# An antibody Fv against a FabA-like protein from Succinivibrio

The target was a FabA-like domain-containing protein from Succinivibrio.

Target sequence, possibly a single domain: MIKPNFFTTSRISENKAVVDMVINPDLYYFEGHFEAQKVLPGVVQIGWAQEFSEELFNIKFEGGSTAVKFTSPILPNDRVKLTLEYLPEKKRLAFEYIITSKDNEKASSGKLVTE

Starting Fv, numbered sequentially along each chain: VH: EVQLVQSGAEVKKPGESLKISCKGSGYRFFVVFFGWVRQMPGKGLEWMGIILQFDSVARYSPSFQGQVTISADKSITTAYLQWSSLKASDTAMYYCARLGFLFAPGERFLWGQGTLVTVSS VL: DIVMTQTPLSSPVTLGQPASISCRSSQSLLLGNGNNSLSWLQQRPGQPPRLLIYEASNRASGVPDRFSGSGAGTDFTLKISRVEAEDVGVYYCMQNYGVPFTFGGGTKVEIK

Folding the sequences together gives this model.
Amino acid sequence: MIKPNFFTTSRISENKAVVDMVINPDLYYFEGHFEAQKVLPGVVQIGWAQEFSEELFNIKFEGGSTAVKFTSPILPNDRVKLTLEYLPEKKRLAFEYIITSKDNEKASSGKLVTE
Amino acid sequence: EVQLVQSGAEVKKPGESLKISCKGSGYRFFVVFFGWVRQMPGKGLEWMGIILQFDSVARYSPSFQGQVTISADKSITTAYLQWSSLKASDTAMYYCARLGFLFAPGERFLWGQGTLVTVSS
Amino acid sequence: DIVMTQTPLSSPVTLGQPASISCRSSQSLLLGNGNNSLSWLQQRPGQPPRLLIYEASNRASGVPDRFSGSGAGTDFTLKISRVEAEDVGVYYCMQNYGVPFTFGGGTKVEIK
Repeated sequence: MIKPNFFTTSRISENKAVVDMVINPDLYYFEGHFEAQKVLPGVVQIGWAQEFSEELFNIKFEGGSTAVKFTSPILPNDRVKLTLEYLPEKKRLAFEYIITSKDNEKASSGKLVTE
Repeated sequence: EVQLVQSGAEVKKPGESLKISCKGSGYRFFVVFFGWVRQMPGKGLEWMGIILQFDSVARYSPSFQGQVTISADKSITTAYLQWSSLKASDTAMYYCARLGFLFAPGERFLWGQGTLVTVSS
Repeated sequence: DIVMTQTPLSSPVTLGQPASISCRSSQSLLLGNGNNSLSWLQQRPGQPPRLLIYEASNRASGVPDRFSGSGAGTDFTLKISRVEAEDVGVYYCMQNYGVPFTFGGGTKVEIK
């Protein structure tokens, strides 16, 4: 599969939303790679944060990011929560992935440059 | 405005190599897939394969596996389609496409203008 | 591979009359969130393809409201409520549920 099979979007406010998802093991990003290294690529995490944010907040990205950290791998079958917050005054979209199936372990966070 | 701009039309002979390109013009930063689509004269559209931008691994439709090479330039967001040895049956229009992960509309789902490749003896 | 079957192959239509195009997939395109990973594309003569409908039923930006998509799972329909001269071309359904992506065979819409 190319898309997450199970996700639920919850809008918290005009500029804040949460996406809950299960990382389906049949995602194509896990195929043909080292078995011990089946991790959700960081670029996919950023790409999903961008696409959800464009749909939810109707924003455009300029390219560039600040404070991006990948602290724990997201693996097949993980349950994750993606928190998105649009900060229009700062021209930033803040994102955070938490692995809810692993006691809310932080997986990644960062800010993406918006218009 | 964001567009995909493909390299110009090609006239080649059987056995020659070829590399054509697809570049985002007016491009804002997106993490996307690039894909290549063939349209043989008078025929429909066929997906050849896709590549995730910033990834070196392409995925091919079975009939194109081993027939072409799809690659991307990580520094300038350009995708490539390459033949090591062209055949007359490779005569077709070749489109590049850019797709998002979630198939969101707008600047993520775009088509290039096409590159006509003519292979004749 | 997911096989996409379109009918009819050709749809000659009187100007101002409706057109309906069917697309069937060999497996369900339904995601667990209720979305269907199906698009409709228009290719006017001599032009590249253009996105009309995404996720089975959503019109892309700038697409006239005479175009509508419906269906779910394995059966999908594109309708043009009143065909105009500019609607002449070939229409394709496309799935990006699985890799490789695949197209339907196309439906030629023309004015009779």

All structures and binding outcomes described here came from computation, and none was measured.

## CDR-H3 and its neighboring loops

Design 1, heavy-chain F101W + light-chain N33L + light-chain S37T, ranked far worse than the starting Fv, the initial reference. Heavy-chain F101 had lain against target Y29, V44, G47, W48 and E51, while light-chain N33 and S37 had hydrogen-bonded to target N5 and K3, respectively. Tryptophan may have been too bulky, but the variant could not be placed reliably enough to tell.

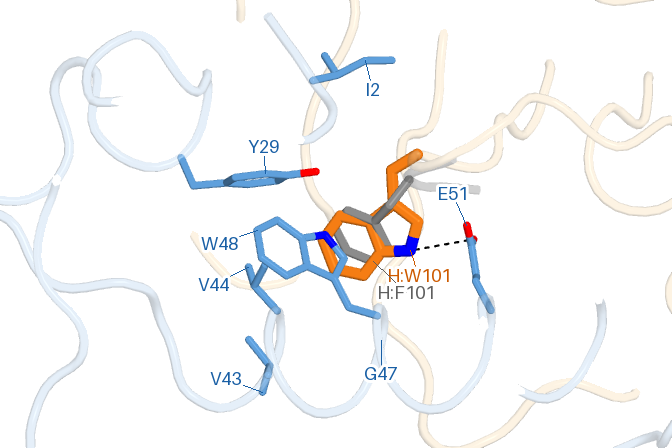
Heavy-chain F101W near target Y29, W48 and E51, with the old side chain gray, the new one orange and target residues blue. Throughout, dashed lines are the polar contacts of just the one model drawn; the description keeps to bonds found in a majority of the models.

Design 2, heavy-chain R59G + heavy-chain R108L + light-chain N96R, was strongly disfavored by the calculation. Heavy-chain R59 had hydrogen-bonded to the backbone of target E31, and heavy-chain R108 had paired with target E54. Neither new residue could supply those interactions, and light-chain R96 added positive charge near target K3. Without a dependable model, these remained only possible causes.

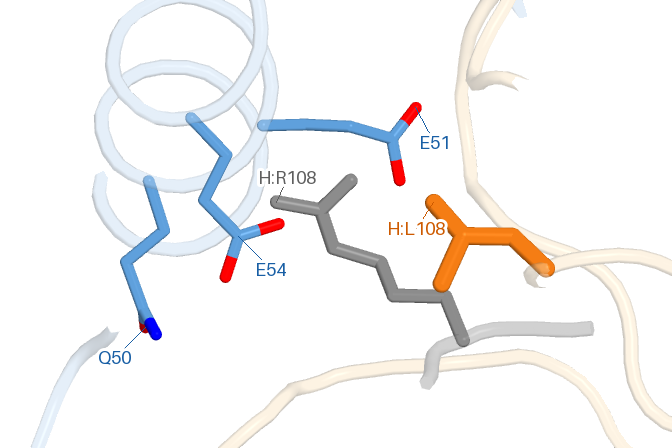
Heavy-chain R108L beside target Q50, E51 and E54.

## CDR-H1 and CDR-L1

Design 3, heavy-chain R28S + light-chain L31N, was a poorer predicted binder. Serine gave up the salt bridge to target E115 and most of the contact with F61, while asparagine only grazed target K3, where leucine had packed. Light-chain hydrogen bonds to target I2 and K3 also disappeared.

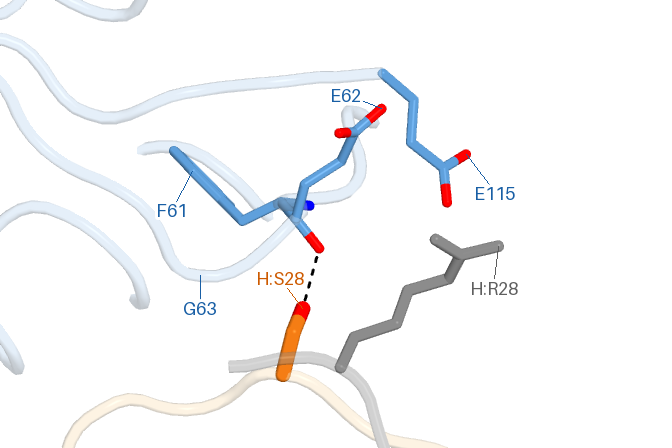
Heavy-chain R28S near target F61 and E115.

In design 4, heavy-chain R28S + light-chain L31D was predicted to be neutral, leaving the reference unchanged. Serine made no lasting contact, but aspartate formed a salt bridge with target K3. Only light-chain position 31 differed from design 3, so aspartate was preferred over asparagine there, probably for its charge.

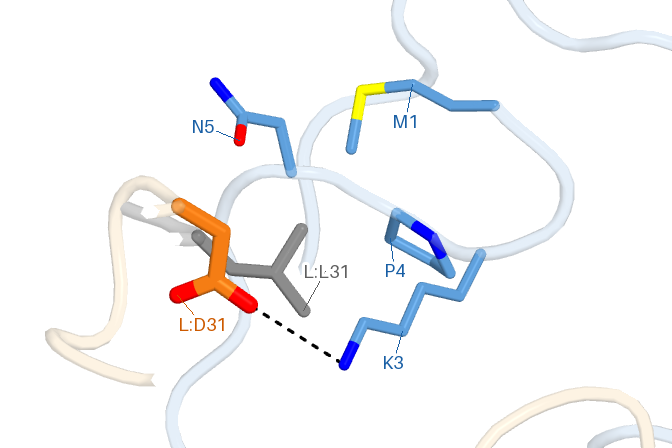
Light-chain L31D beside target K3 and N5.

## CDR-H3 and CDR-L3

Design 5, heavy-chain F101Y + heavy-chain F103Q + light-chain V99W, underperformed severely in silico. Light-chain V99 had fitted against target I2 and Y28, whereas heavy-chain F103 had hardly reached the target. A buried tyrosine hydroxyl or the much larger tryptophan might have been costly, but no trustworthy complex emerged.

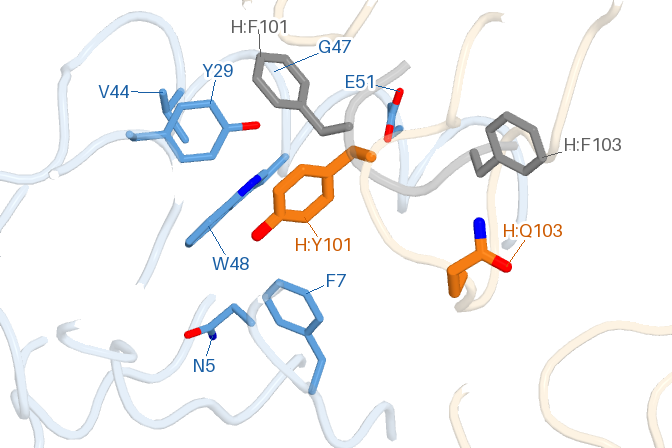
Heavy-chain F101Y + F103Q with target N5, F7, W48 and E51.

Design 6, heavy-chain F101H + heavy-chain R108Y + light-chain F101I, ranked worse. The more polar histidine retained only target E51 among the phenylalanine's partners, and tyrosine lost the salt bridge to target E54. Light-chain I101 still met target I2, making the heavy-chain replacements the likelier cause.

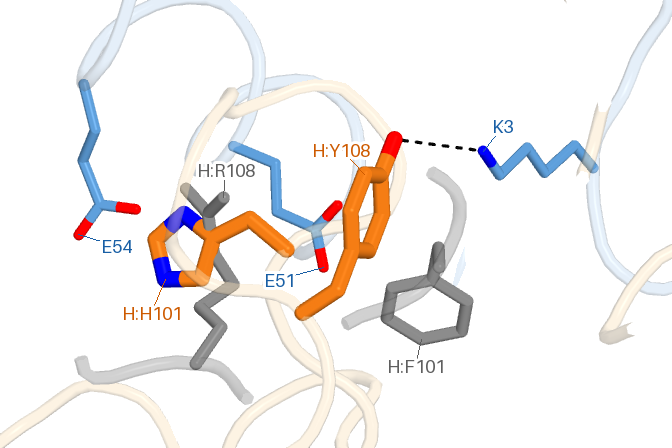
Heavy-chain F101H + R108Y near target K3, E51 and E54, with the old binder superimposed on the new pose.

## The heavy-chain loops against the target's helices

Design 7, heavy-chain L52A + A104L, ranked better and became the reference. Heavy-chain L52 had rested on target Y29; alanine instead met target Y28 and hydrogen-bonded to it through the backbone, perhaps because a smaller side chain allowed a closer approach. Heavy-chain L104 reached target E55, which alanine had not, and heavy-chain F30 gained target I46 and L112. Either replacement could have driven the gain.

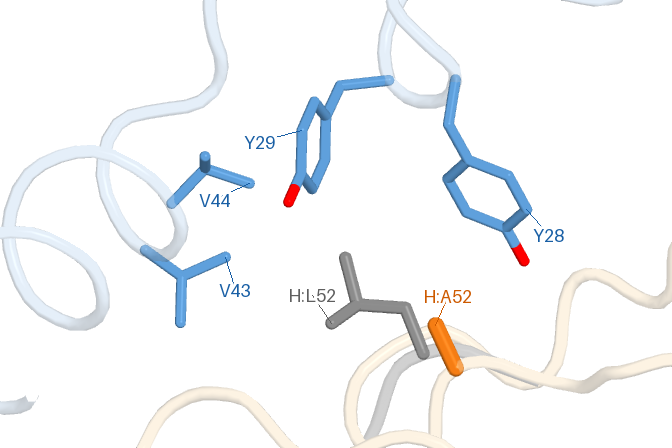
Heavy-chain L52A beside target Y28 and Y29.

The calculation strongly disfavored design 8, heavy-chain F30I + F54Y + G106R. Heavy-chain F30 had spanned target I46, Q50, G63, G64 and L112, but isoleucine kept only I46 and Q50. Tyrosine traded target V44 for Y29, and heavy-chain A52 lost its hydrogen bond. These changes apparently outweighed the arginine's new salt bridge to target E55.

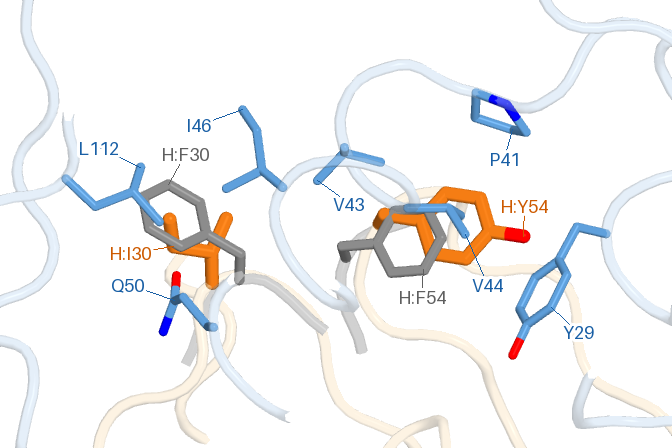
Heavy-chain F30I + F54Y among target Y29, V43, I46 and Q50.

Design 9, heavy-chain F30I + F101A + G106R, was a poorer predicted binder than the reference. Isoleucine again missed target G63, G64 and L112. Alanine kept the backbone hydrogen bond to target E51 but shed the ring's packing, and arginine found no stable partner. The bond from heavy-chain A52 to target Y28 was also lost.

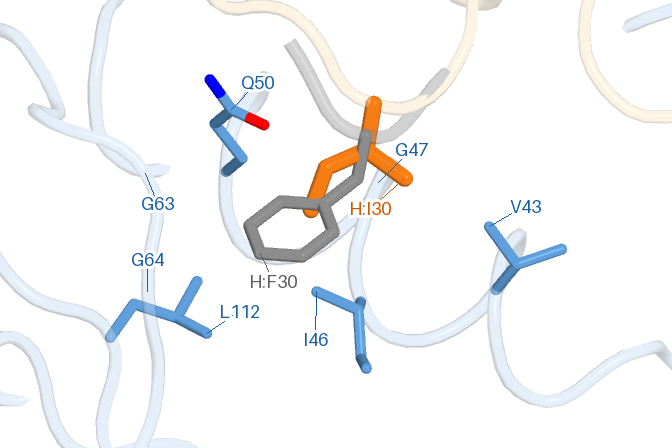
Heavy-chain F30I near target V43, I46, Q50 and L112.

Design 10, heavy-chain F30I + V57N + P105K, ranked about level with the reference and was not kept. Here isoleucine held on to target G63 and L112, suggesting that covering this patch mattered more than aromaticity. Lysine gained a salt bridge to target E55. Heavy-chain position 57 lost its backbone hydrogen bond to target Y28, while heavy-chain D55 gained a hydrogen bond to that residue.

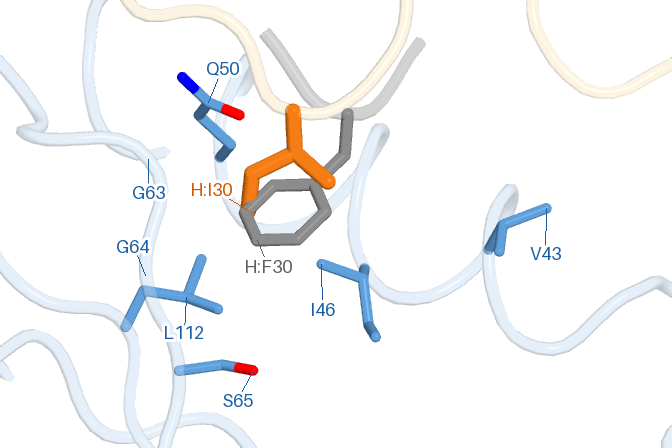
Heavy-chain F30I with target I46, Q50, G63 and L112.

In design 11, heavy-chain F30V + heavy-chain L102I + light-chain N33T was predicted to be highly deleterious. Valine merely brushed target Q50, apparently too short to cover the hydrophobic patch, and heavy-chain A52 lost its hydrogen bond. The other two sites stayed engaged: isoleucine still met target E51 and F52, and threonine's backbone bonded to target N5 instead of F6.

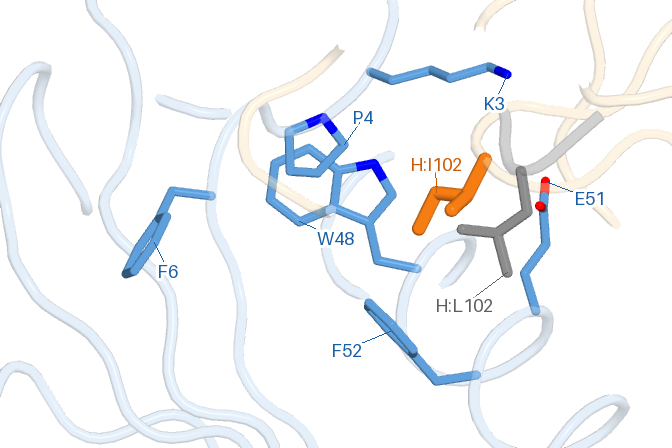
Heavy-chain L102I among target P4, W48, E51 and F52.

Design 12, heavy-chain V57N + F101A + E107H, outperformed the reference in silico and took its place. The glutamate had scarcely reached target K60, whereas histidine lay against target E51 and hydrogen-bonded to E54. Removing a negative charge near these acids plausibly helped. Asparagine and alanine preserved backbone bonds to target Y28 and E51, respectively, and heavy-chain D55 engaged target Y28. The heavy-chain F101 ring was thus dispensable in this combination, though its removal was not shown to help.

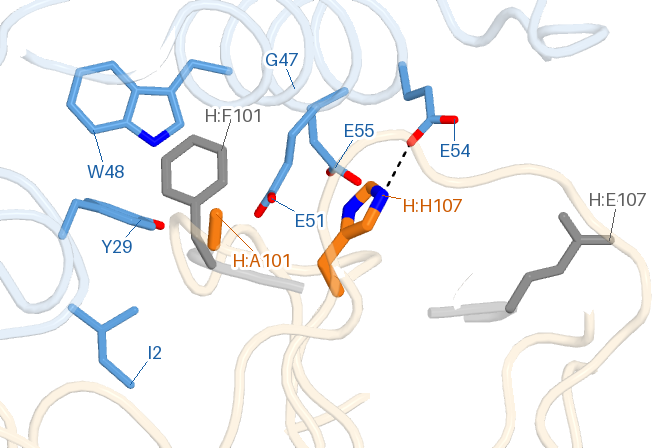
Heavy-chain F101A + E107H near target W48, E51 and E54.

Design 13, heavy-chain V31T + H107K, ranked far worse than this new reference. Valine had sat on target V43 and G47; threonine shifted toward target V44 and W48 and hydrogen-bonded to E51. Despite its positive charge, lysine lost the histidine's contacts with target E51 and E54. Heavy-chain Y27 also lost interactions with target E54, K60 and F61, suggesting a wider disturbance.

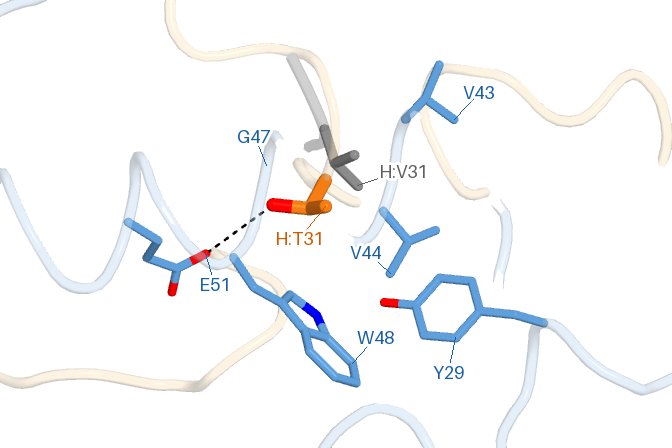
Heavy-chain V31T among target V43, V44, G47 and E51.

## The loops around target Y28, E55 and the N-terminus

Design 14, heavy-chain D55I + light-chain Y97F, was a much poorer predicted binder. Isoleucine lay against target Y28 and Y29 but could not reproduce the aspartate's hydrogen bond to Y28, and heavy-chain A52 lost its bond too. Phenylalanine made fuller contact with target M1, so the lost polar contacts seemed the likelier explanation.

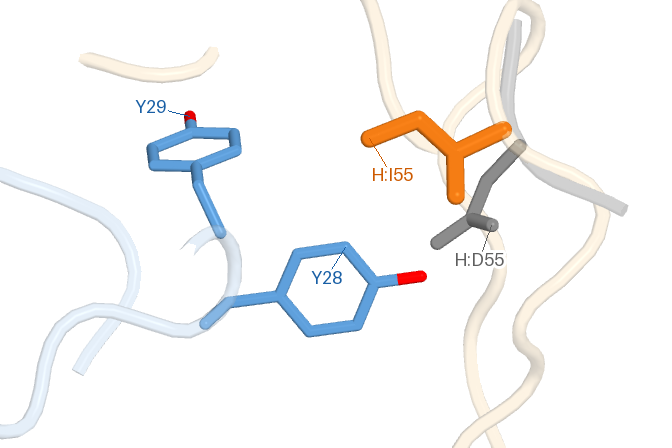
Heavy-chain D55I beside target Y28 and Y29.

The calculation favored design 15, heavy-chain R28S + F29L + G106R, which became the reference. Glycine had offered only a backbone bond to target E55. Arginine formed a salt bridge there and hydrogen-bonded to target N58 and the E54 backbone, a good match for this acidic helix end. Serine gave up packing against target E62 and G63 but kept the backbone bond to Q50, against which leucine now settled. G106R had also appeared in two disfavored designs, so any benefit probably depended on its surroundings.

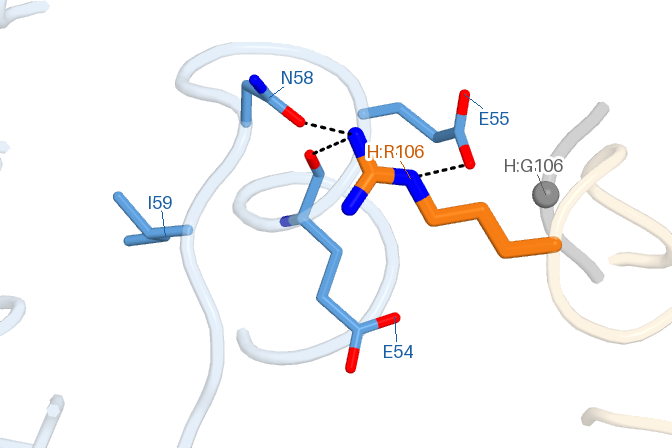
Heavy-chain G106R near target E54, E55 and N58.

Design 16, heavy-chain F33R + light-chain N33F + light-chain Y97K, ranked far worse. Heavy-chain F33 had covered target I2, Y28 and Y29, light-chain Y97 had met target M1, and light-chain N33 had only skimmed target N5, F6 and F7. Putting charges against nonpolar partners was plausibly costly, but the modelled complex was too uncertain to confirm this.

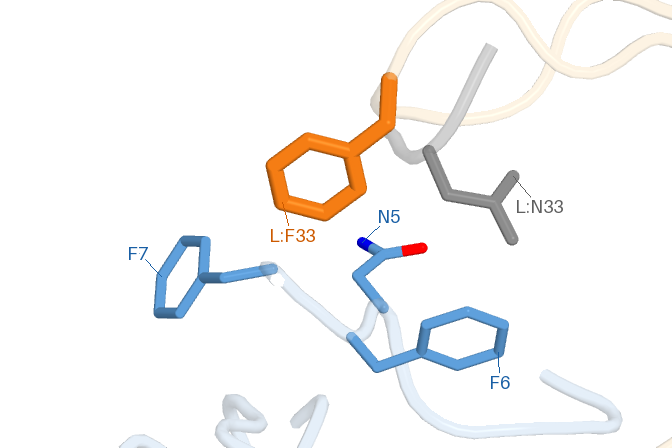
Light-chain N33F beside target N5, F6 and F7.

## The interface as a whole

Design 15 was the best overall and a far better predicted binder than the starting Fv. It carried heavy-chain R28S + F29L + L52A + V57N + F101A + A104L + G106R + E107H with an unchanged light chain, and its interface was modelled with confidence.

Final sequence: VH: EVQLVQSGAEVKKPGESLKISCKGSGYSLFVVFFGWVRQMPGKGLEWMGIIAQFDSNARYSPSFQGQVTISADKSITTAYLQWSSLKASDTAMYYCARLGALFLPRHRFLWGQGTLVTVSS VL: DIVMTQTPLSSPVTLGQPASISCRSSQSLLLGNGNNSLSWLQQRPGQPPRLLIYEASNRASGVPDRFSGSGAGTDFTLKISRVEAEDVGVYYCMQNYGVPFTFGGGTKVEIK

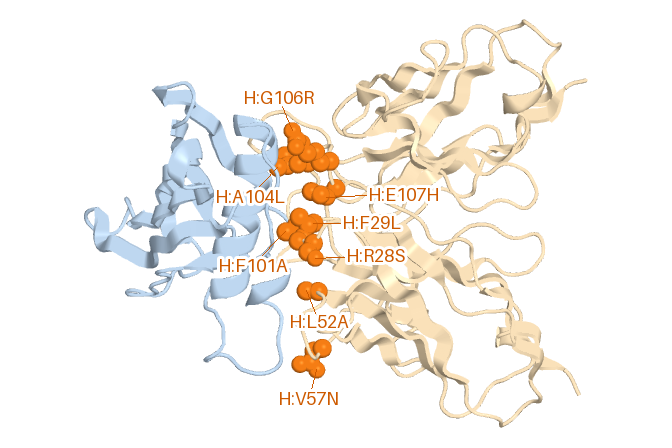
The final complex, with the target pale blue, the binder pale orange and side chains differing from the start as orange spheres.

The predictions favored nonpolar side chains over the target's hydrophobic patches: heavy-chain F30 on target I46 and L112, heavy-chain V31 and F54 on target V43 and V44, heavy-chain F33 on target I2, Y28 and Y29, and heavy-chain L102 on target W48 and F52. Around target Y28, they favored a small residue at heavy-chain 52 and a hydrogen-bonding one at heavy-chain 55.

Along target E51, E54 and E55, the preferred combination was heavy-chain L104 for packing, H107 for hydrogen bonding and R106 for charge pairing, with heavy-chain 101 contributing through its backbone. At the target's N-terminus, light-chain V99 and F101 covered target I2, light-chain E55 paired with target K3, and the light-chain G32 backbone bonded to target N5.

The predictions disfavored combinations that pulled heavy-chain 30 off its patch, broke the bond between heavy-chain A52 and target Y28, enlarged heavy-chain F101, or put polar or charged side chains at heavy-chain 31 or 33. Because replacements always came in groups, these preferences were better supported for combinations than for any single residue.